# Designing a nanobody against a polar loop on a phosphatase-family protein

The site poses a mixed chemical problem. Its center is an exposed loop rich in small polar residues, which offers many backbone hydrogen-bonding groups but little greasy surface. Beside it lie a tryptophan, a leucine and a pair of basic residues. A binder has to satisfy the loop's polar groups while finding enough nonpolar contact to hold on.

The target is a protein tyrosine phosphatase family protein from Nevskiaceae, possibly one domain of it. The binder is a nanobody, numbered sequentially along the chain. Every structure and every outcome here is a computer prediction; none of these proteins has been made or tested.

Target sequence: MPSLISYVHISNTIATAGQPQAEHFALLARAGYKTVINLAVPTSSNFMPNEVEHCAQQGLDYIHLPVAWNNPTREDFEKFVTAMKSLSDSKSFIHCALNKRVSVFVFLYRVIELGETVEVASQEPQQIWAPNEIWSKFKHDMLAGFKP

Starting nanobody: QVQLVETGGGLVQAGGSLRLSCAASGRTLSDYAIAWFRQAPGTEREFVALININDYTEYADSVKGRFVISRDNDKNMAYLQMNSLKSEDTAIYYCGAQDPYNDSEVPDPSGIDYWGQGTQVTVSS

Here is the predicted structure of the unmutated complex.
Amino acid sequence: MPSLISYVHISNTIATAGQPQAEHFALLARAGYKTVINLAVPTSSNFMPNEVEHCAQQGLDYIHLPVAWNNPTREDFEKFVTAMKSLSDSKSFIHCALNKRVSVFVFLYRVIELGETVEVASQEPQQIWAPNEIWSKFKHDMLAGFKP
Amino acid sequence: QVQLVETGGGLVQAGGSLRLSCAASGRTLSDYAIAWFRQAPGTEREFVALININDYTEYADSVKGRFVISRDNDKNMAYLQMNSLKSEDTAIYYCGAQDPYNDSEVPDPSGIDYWGQGTQVTVSS
Repeated sequence: MPSLISYVHISNTIATAGQPQAEHFALLARAGYKTVINLAVPTSSNFMPNEVEHCAQQGLDYIHLPVAWNNPTREDFEKFVTAMKSLSDSKSFIHCALNKRVSVFVFLYRVIELGETVEVASQEPQQIWAPNEIWSKFKHDMLAGFKP
Repeated sequence: QVQLVETGGGLVQAGGSLRLSCAASGRTLSDYAIAWFRQAPGTEREFVALININDYTEYADSVKGRFVISRDNDKNMAYLQMNSLKSEDTAIYYCGAQDPYNDSEVPDPSGIDYWGQGTQVTVSS
């Protein structure tokens, strides 16, 4: 548990947090992570412009999939799913600014793609935040479009 | 609470330069993303420039290449250097700060948690 903003261990292959600081990337590599996925937009208050270079210095792959705070879309989620599926056997660290966007995206991934129940997948995101109207609607719309 | 006071406004000829300052008190500015907005009469506040806590900068298209945002954390100050001023740059300029725990995107005024009182810039032909 390094001093990462709102760090959550999801599974043996998935952990989430807010924006890492420079010293965290070496710790992620030592912990066996292979890929960092960043959902933050560049205009966030703690966005790190040289994150790709920090990742490269530690042998970490970096995927930036920016999700607008006020307008998450199905296309955003589909890009995320594609990235996650390409990495299913390796450890992924997924972050945004404060873990709020990521908490919703990982919740949706666990329910829609991994087949977990809403009850089980909700345990971790409940500790991070109560989604606002936009993110609650996004979450419900994505679930409603999912055919069990 | 952080309090912000803008200075450096005034009357300037088209083509001229002006440097706005934003002094912070109550809290250290280094913990905040800082933005400049401007408002002409009868309009809404429009985004001008951003500098975040890691020194990432972004500019409105209308000012790119002419304006430079910066900060001096030792002095608890932020600045907007405005070069090649045009009459359409005439406005009240506001310094704003975004709390690091706010996820709203700064170019939207709702992303700003603390506002200064503003300083008038008037560009004459």

In the starting model, the binder's CDR2 lies along target residues Pro42 to Pro49. Its Asn52 and Asn54 side chains hydrogen-bond to the loop's backbone, Ile53 pairs backbone to backbone with Ser45, and Leu50 and Tyr56 add nonpolar contact. CDR3 covers the neighboring surface: Glu105 reaches Val41, Ala68 and Trp69, and Asp103 forms a salt bridge with Lys100 and Arg101.

## Trial 1

Three swaps are made together: asparagine 52 to glutamate and isoleucine 53 to leucine in CDR2, and aspartate 103 to alanine in CDR3. The set is predicted to impair binding severely, and the starting design stays the best design so far. Asn52 had bonded to the backbone of target Ser44 and Phe47, and Asp103 had paired with the target's two basic residues. The variant's placement is too uncertain to show what replaces these contacts. Glutamate is longer than asparagine and charged, which may suit the loop poorly, but the three effects cannot be separated.

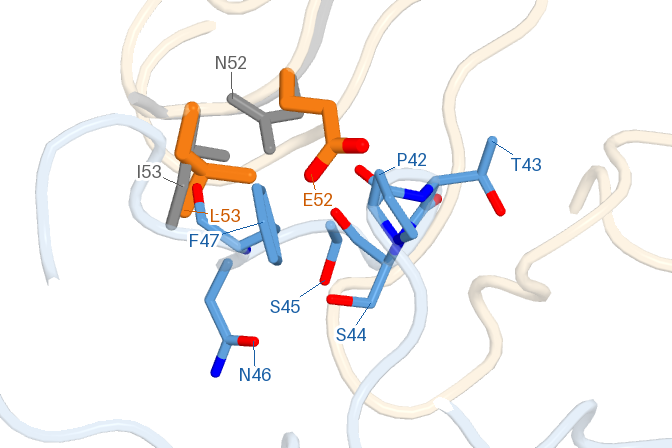
Close-up of asparagine 52 to glutamate and isoleucine 53 to leucine near target Ser44, Ser45 and Phe47, laid onto the earlier pose, with old side chains gray, new ones orange and target residues blue. These views use one predicted model apiece and draw its polar contacts as dashes; the discussion ignores those that don't recur across predictions.

## Trial 2

The swaps are asparagine 52 to glutamine and asparagine 54 to isoleucine in CDR2, with glutamate 105 to leucine in CDR3. Together they come out far behind in the prediction, so none is kept. Asn54 had hydrogen-bonded to the backbone of target Asn46 and Phe47, and Glu105 to that of Trp69. Isoleucine and leucine side chains cannot form such bonds, a likely part of the loss. The model gives no dependable view of the new interface, and the share of each swap is unknown.

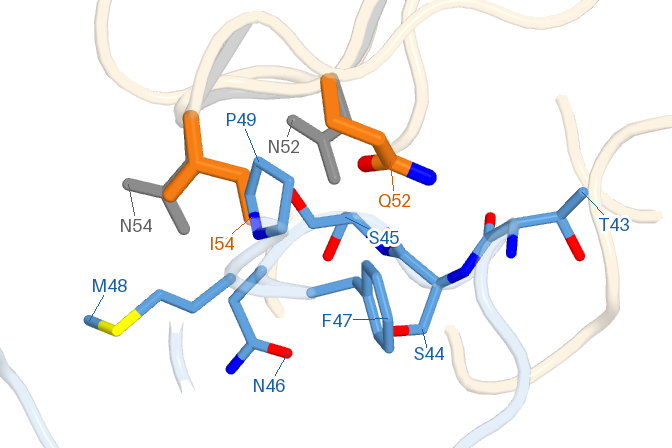
Close-up of asparagine 52 to glutamine and asparagine 54 to isoleucine, laid onto the earlier pose, near target Ser44, Asn46 and Phe47.

## Trial 3

All three swaps fall in CDR3: proline 100 to tyrosine, glutamate 105 to phenylalanine, and proline 107 to threonine. The combination is predicted to be very harmful, and the best design so far is unchanged. Before the swaps, the backbone at Pro100 bonded to target Ser45, Glu105 lay against Val41 and Ala68, and Pro107 lay against Thr43. How the variant sits cannot be said with confidence. Phenylalanine lacks the polar group that Glu105 used at Trp69, which may contribute.

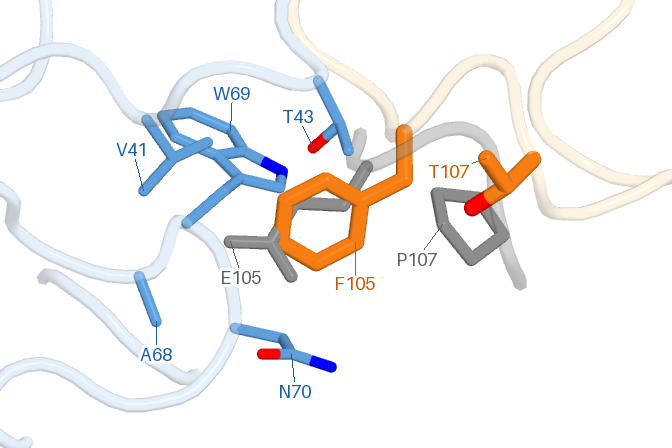
Close-up of glutamate 105 to phenylalanine and proline 107 to threonine near target Val41, Thr43 and Trp69.

## Trial 4

A single swap, proline 107 to asparagine in CDR3, is predicted to strengthen binding by a large margin. It becomes the best design so far. Residue 107 rests against target Thr43 before and after, so that contact does not explain the gain. What is new lies next door: the binder's Val106 now pairs backbone to backbone with Thr43 and sits against Ser45. Proline is unusually rigid, so removing it may let the neighboring backbone settle better.

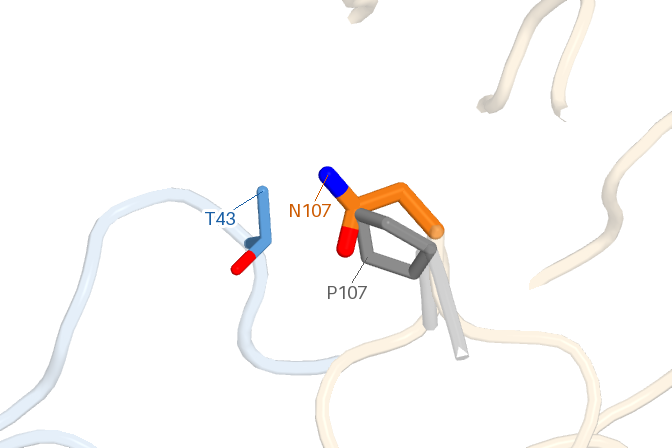
Close-up of proline 107 to asparagine beside target Thr43.

## Trial 5

Leucine 50 to lysine, in CDR2, is tried alone. It is predicted to weaken binding greatly and is not carried forward. Leu50 had rested against target Thr43. Lys50 instead hydrogen-bonds to the backbone of Pro42, while the binder's Glu105 moves into contact with Thr43. One polar bond is gained, yet the prediction falls; a long, charged side chain probably makes a poor substitute for leucine's compact nonpolar surface.

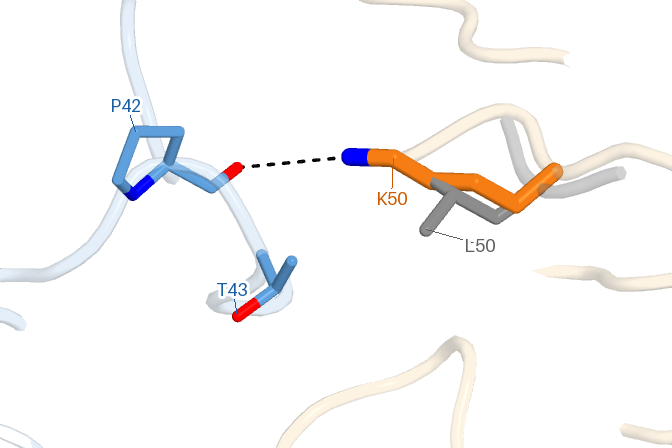
Close-up of leucine 50 to lysine near target Pro42 and Thr43.

## Trial 6

Here asparagine 52 becomes glycine, with nothing else altered. The swap is predicted to impair binding, plainly though not drastically, and Asn52 is retained. The asparagine side chain had bonded to the backbone of target Ser44 and Phe47 and lain against Ser45. Glycine has no side chain to do either, and keeps only a slight touch on Ser45. The lost hydrogen bonds are the likeliest reason, and no other swap clouds the reading.

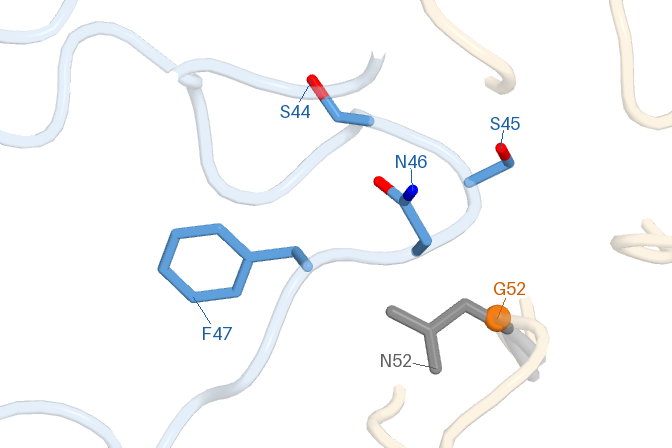
Close-up of asparagine 52 to glycine near target Ser44, Ser45 and Phe47.

## Trial 7

Alanine 33 to histidine in CDR1 is paired with glutamate 105 to phenylalanine in CDR3. The pair comes out far behind in the prediction, and neither swap is kept. Ala33 had sat against target Ser45; Glu105 had touched Val41 and hydrogen-bonded to Thr43. The predicted pose is too unsure to trace the new contacts. Histidine is much bulkier than alanine, and phenylalanine gives up glutamate's charge and hydrogen bonding, so either could contribute.

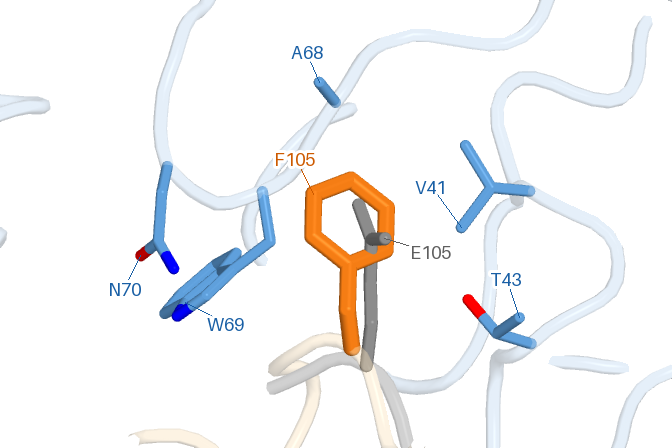
Close-up of glutamate 105 to phenylalanine near target Val41, Thr43 and Trp69.

## Trial 8

Two CDR3 swaps are combined: tyrosine 101 to glutamine and asparagine 107 to tryptophan. They are predicted to be harmful, by a plain margin, and the best design so far stands. Residue 101 makes only slight contact with target Leu98 and Lys100 in both versions, and residue 107 stays against Thr43. The listed contacts therefore do not explain the drop, nor do they show which swap matters more.

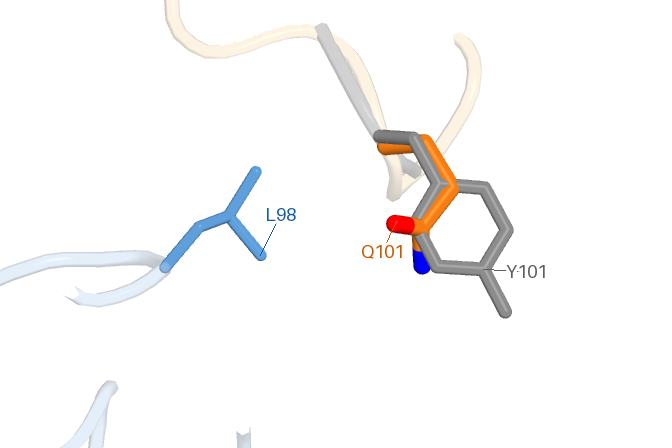
Close-up of tyrosine 101 to glutamine near target Leu98.

## Trial 9

Aspartate 99 to serine and aspartate 103 to alanine, both in CDR3, are made together. The pair is predicted to improve binding, and both swaps are carried forward. Residue 99 has no lasting target contact in either version. At 103, the salt bridge to target Arg101 disappears, along with contact to Leu98 and Lys100; alanine keeps Trp69, and its backbone now bonds to Arg101. The contacts do not account for the gain, but they show that this salt bridge is not essential in the model.

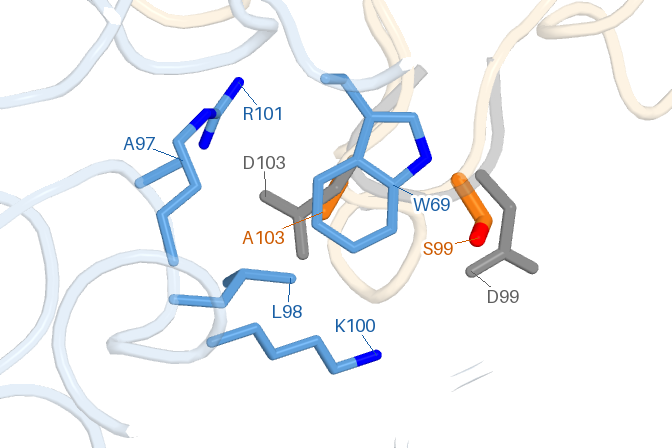
Close-up of aspartate 99 to serine and aspartate 103 to alanine near target Trp69, Lys100 and Arg101.

## Trial 10

Three more CDR3 swaps go in together: glutamine 98 to leucine, proline 100 to valine, and serine 104 to glycine. The set comes out ahead in the prediction and becomes the best design so far. The visible changes are small. Binder residue 98 still only grazes target Ser45, and Val100 adds a light touch on Ser45 to the one on target Leu98. Gly104 trades a hydrogen bond to Trp69 for slight contacts with Thr43, Ser44 and Trp69. Nothing here clearly explains the improvement, and it belongs to the set rather than to any one swap.

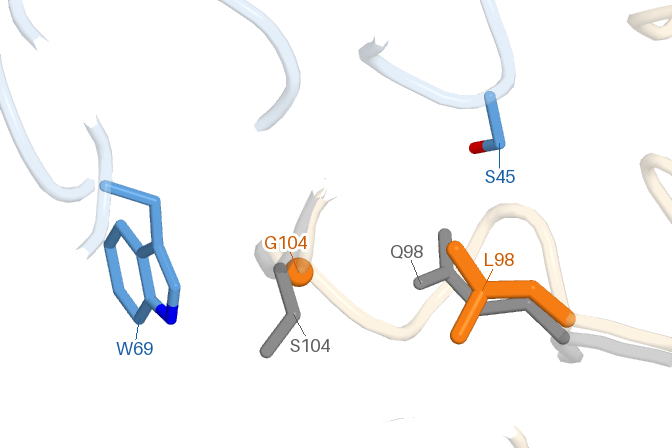
Close-up of glutamine 98 to leucine and serine 104 to glycine near target Ser45 and Trp69.

## Trial 11

Asparagine 54 to glycine in CDR2 is joined by asparagine 107 to phenylalanine in CDR3. Together they are predicted to weaken binding greatly, and both are dropped. Asn54 had hydrogen-bonded to the backbone of target Asn46 and Phe47, which glycine, lacking a side chain, cannot do. Asn107 had rested against Thr43. The model offers no reliable placement for the variant, and the pair alone does not reveal which swap costs more.

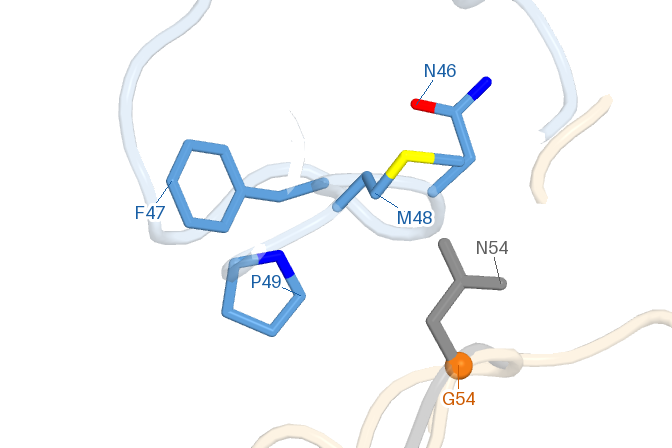
Close-up of asparagine 54 to glycine, laid onto the earlier pose, near target Asn46 and Phe47.

## Trial 12

Now asparagine 107 to phenylalanine is made by itself. It is predicted to be very harmful, so asparagine stays. Phenylalanine still lies against target Thr43, meaning the contact survives while the prediction collapses. A large, nonpolar aromatic ring may simply suit this spot less well than a small polar side chain. The result also shows that this swap is enough to cause a large loss without any change at 54.

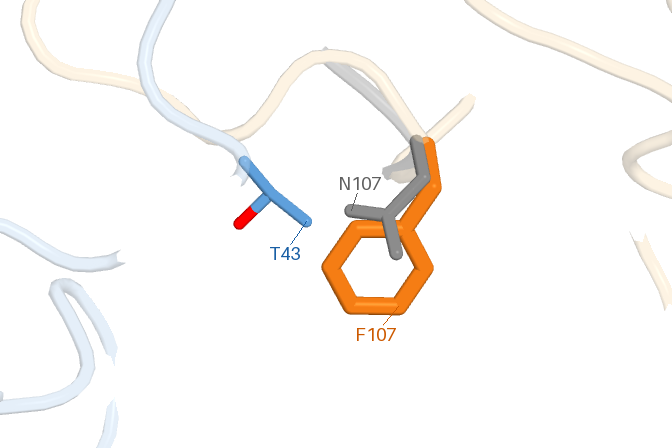
Close-up of asparagine 107 to phenylalanine beside target Thr43.

## Trial 13

The swaps are asparagine 52 to histidine in CDR2, and valine 100 to asparagine and glutamate 105 to threonine in CDR3. As a set they are predicted to impair binding severely, and the best design so far is untouched. Asn52 had bonded to the backbone of target Phe47. Glu105 had bonded to Thr43 and the backbone of Trp69 while resting against Val41. Threonine is shorter and uncharged, so it probably cannot replace all of that, but the uncertain pose leaves the cause open.

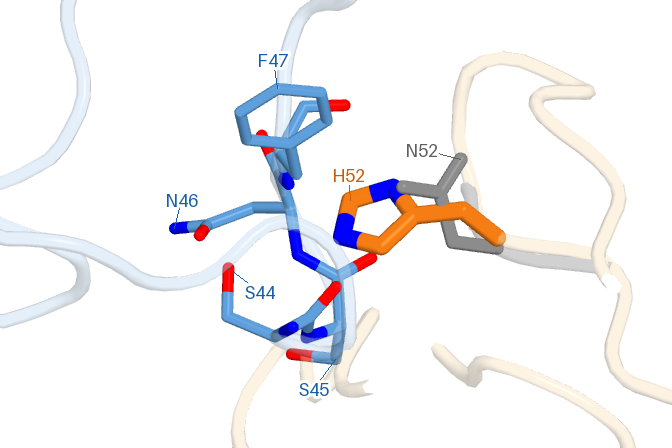
Close-up of asparagine 52 to histidine, laid onto the earlier pose, near target Ser44, Ser45 and Phe47.

## Trial 14

In CDR3, serine 99 becomes tyrosine and alanine 103 becomes arginine. The pair comes out far behind in the prediction and is not kept. Ala103's contact with target Trp69 is lost, and the backbone of Arg103 bonds to Ser45 instead. Val100 also gains contacts with Ser45 and Asn46, yet these do not rescue the result. Arginine brings positive charge to a region that already holds Lys100 and Arg101, so repulsion is a plausible factor.

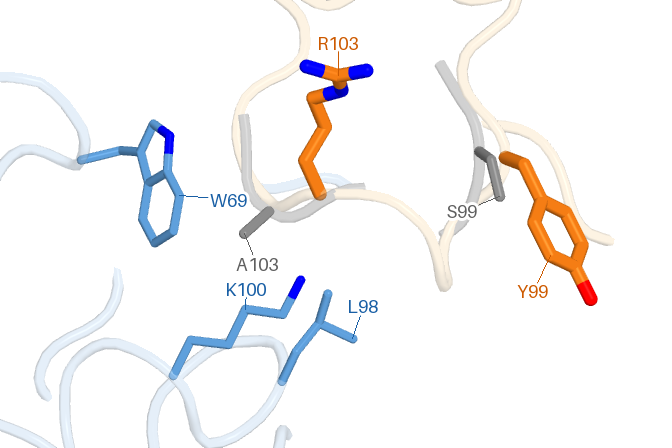
Close-up of serine 99 to tyrosine and alanine 103 to arginine near target Trp69, Leu98 and Lys100.

## Trial 15

Leucine 50 to isoleucine and asparagine 52 to arginine in CDR2 are combined with asparagine 107 to threonine in CDR3. The set is predicted to be very harmful, and all three positions keep their earlier residues. Leu50 and Asn107 had both rested against target Thr43, while Asn52 had held the backbone of Phe47. No firm pose emerges for the variant. Arginine is far larger than asparagine and charged, which may disturb the close fit, though the other swaps could matter too.

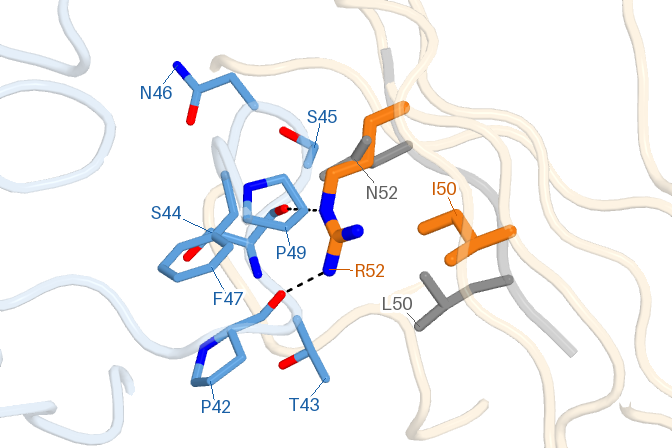
Close-up of leucine 50 to isoleucine and asparagine 52 to arginine near target Thr43, Ser45 and Phe47.

## Trial 16

Leucine 98 to glutamine, alanine 103 to aspartate, and aspartate 108 to tyrosine are made together in CDR3. The combination is predicted to weaken binding, by a plain margin, and is set aside. Gln98 gains a hydrogen bond to target Ser45, and Asp103 regains the salt bridge with Lys100 and Arg101. Against that, Tyr108 loses the hydrogen bond that Asp108 made to Asn70. That loss may contribute, but the swaps are not separated.

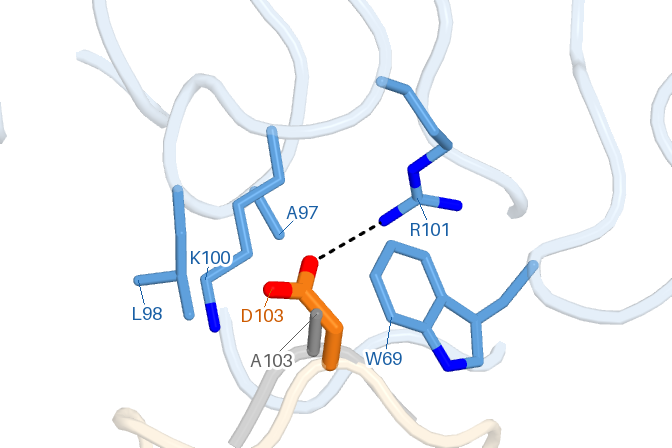
Close-up of alanine 103 to aspartate near target Trp69, Lys100 and Arg101.

## The design that remains

The overall best is the design from trial 10. It carries leucine 98, serine 99, valine 100, alanine 103, glycine 104 and asparagine 107, and its predicted binding is far better than the start's.

Final nanobody: QVQLVETGGGLVQAGGSLRLSCAASGRTLSDYAIAWFRQAPGTEREFVALININDYTEYADSVKGRFVISRDNDKNMAYLQMNSLKSEDTAIYYCGALSVYNAGEVNDPSGIDYWGQGTQVTVSS

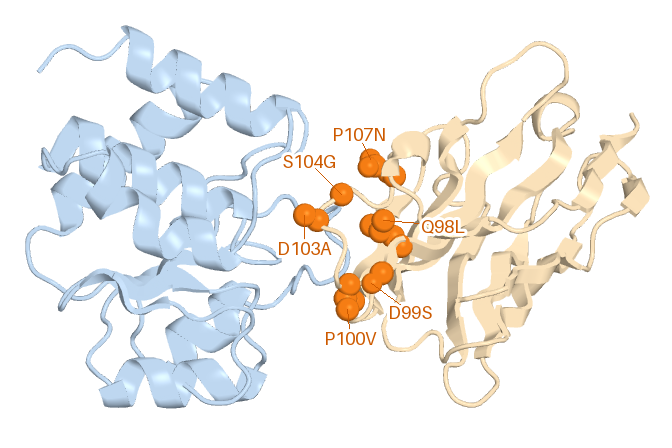
The whole final complex, with the target pale blue, the nanobody pale orange, and side chains that differ from the start shown as orange spheres.

## What this target wants from a binder

The predictions favor a CDR2 that meets the target's polar loop with small, neutral, hydrogen-bonding side chains. Asparagine at 52 has the firmest support: glycine alone is worse, and every larger replacement fails in company with other swaps. Asparagine at 54 makes similar backbone bonds, but its replacements were never tested alone. At 50, leucine is favored over lysine; isoleucine failed only within a set, so its own effect is unknown.

In CDR3, position 107 favors asparagine over proline and, clearly, over phenylalanine. Tryptophan and threonine also fared poorly there, though never alone. Glutamate at 105 links Val41, Thr43 and Trp69, and every set that replaced it did far worse; keeping it is prudent, not proven. At 103, small alanine appears in the best design, and the salt bridge it gave up seems dispensable. Adding positive charge there, close to Lys100 and Arg101, looks risky.

Above all, the predictions advise against judging a swap by its contacts alone: phenylalanine 107 kept its contact and lost badly, while alanine 103 gave up a salt bridge in a pair that gained.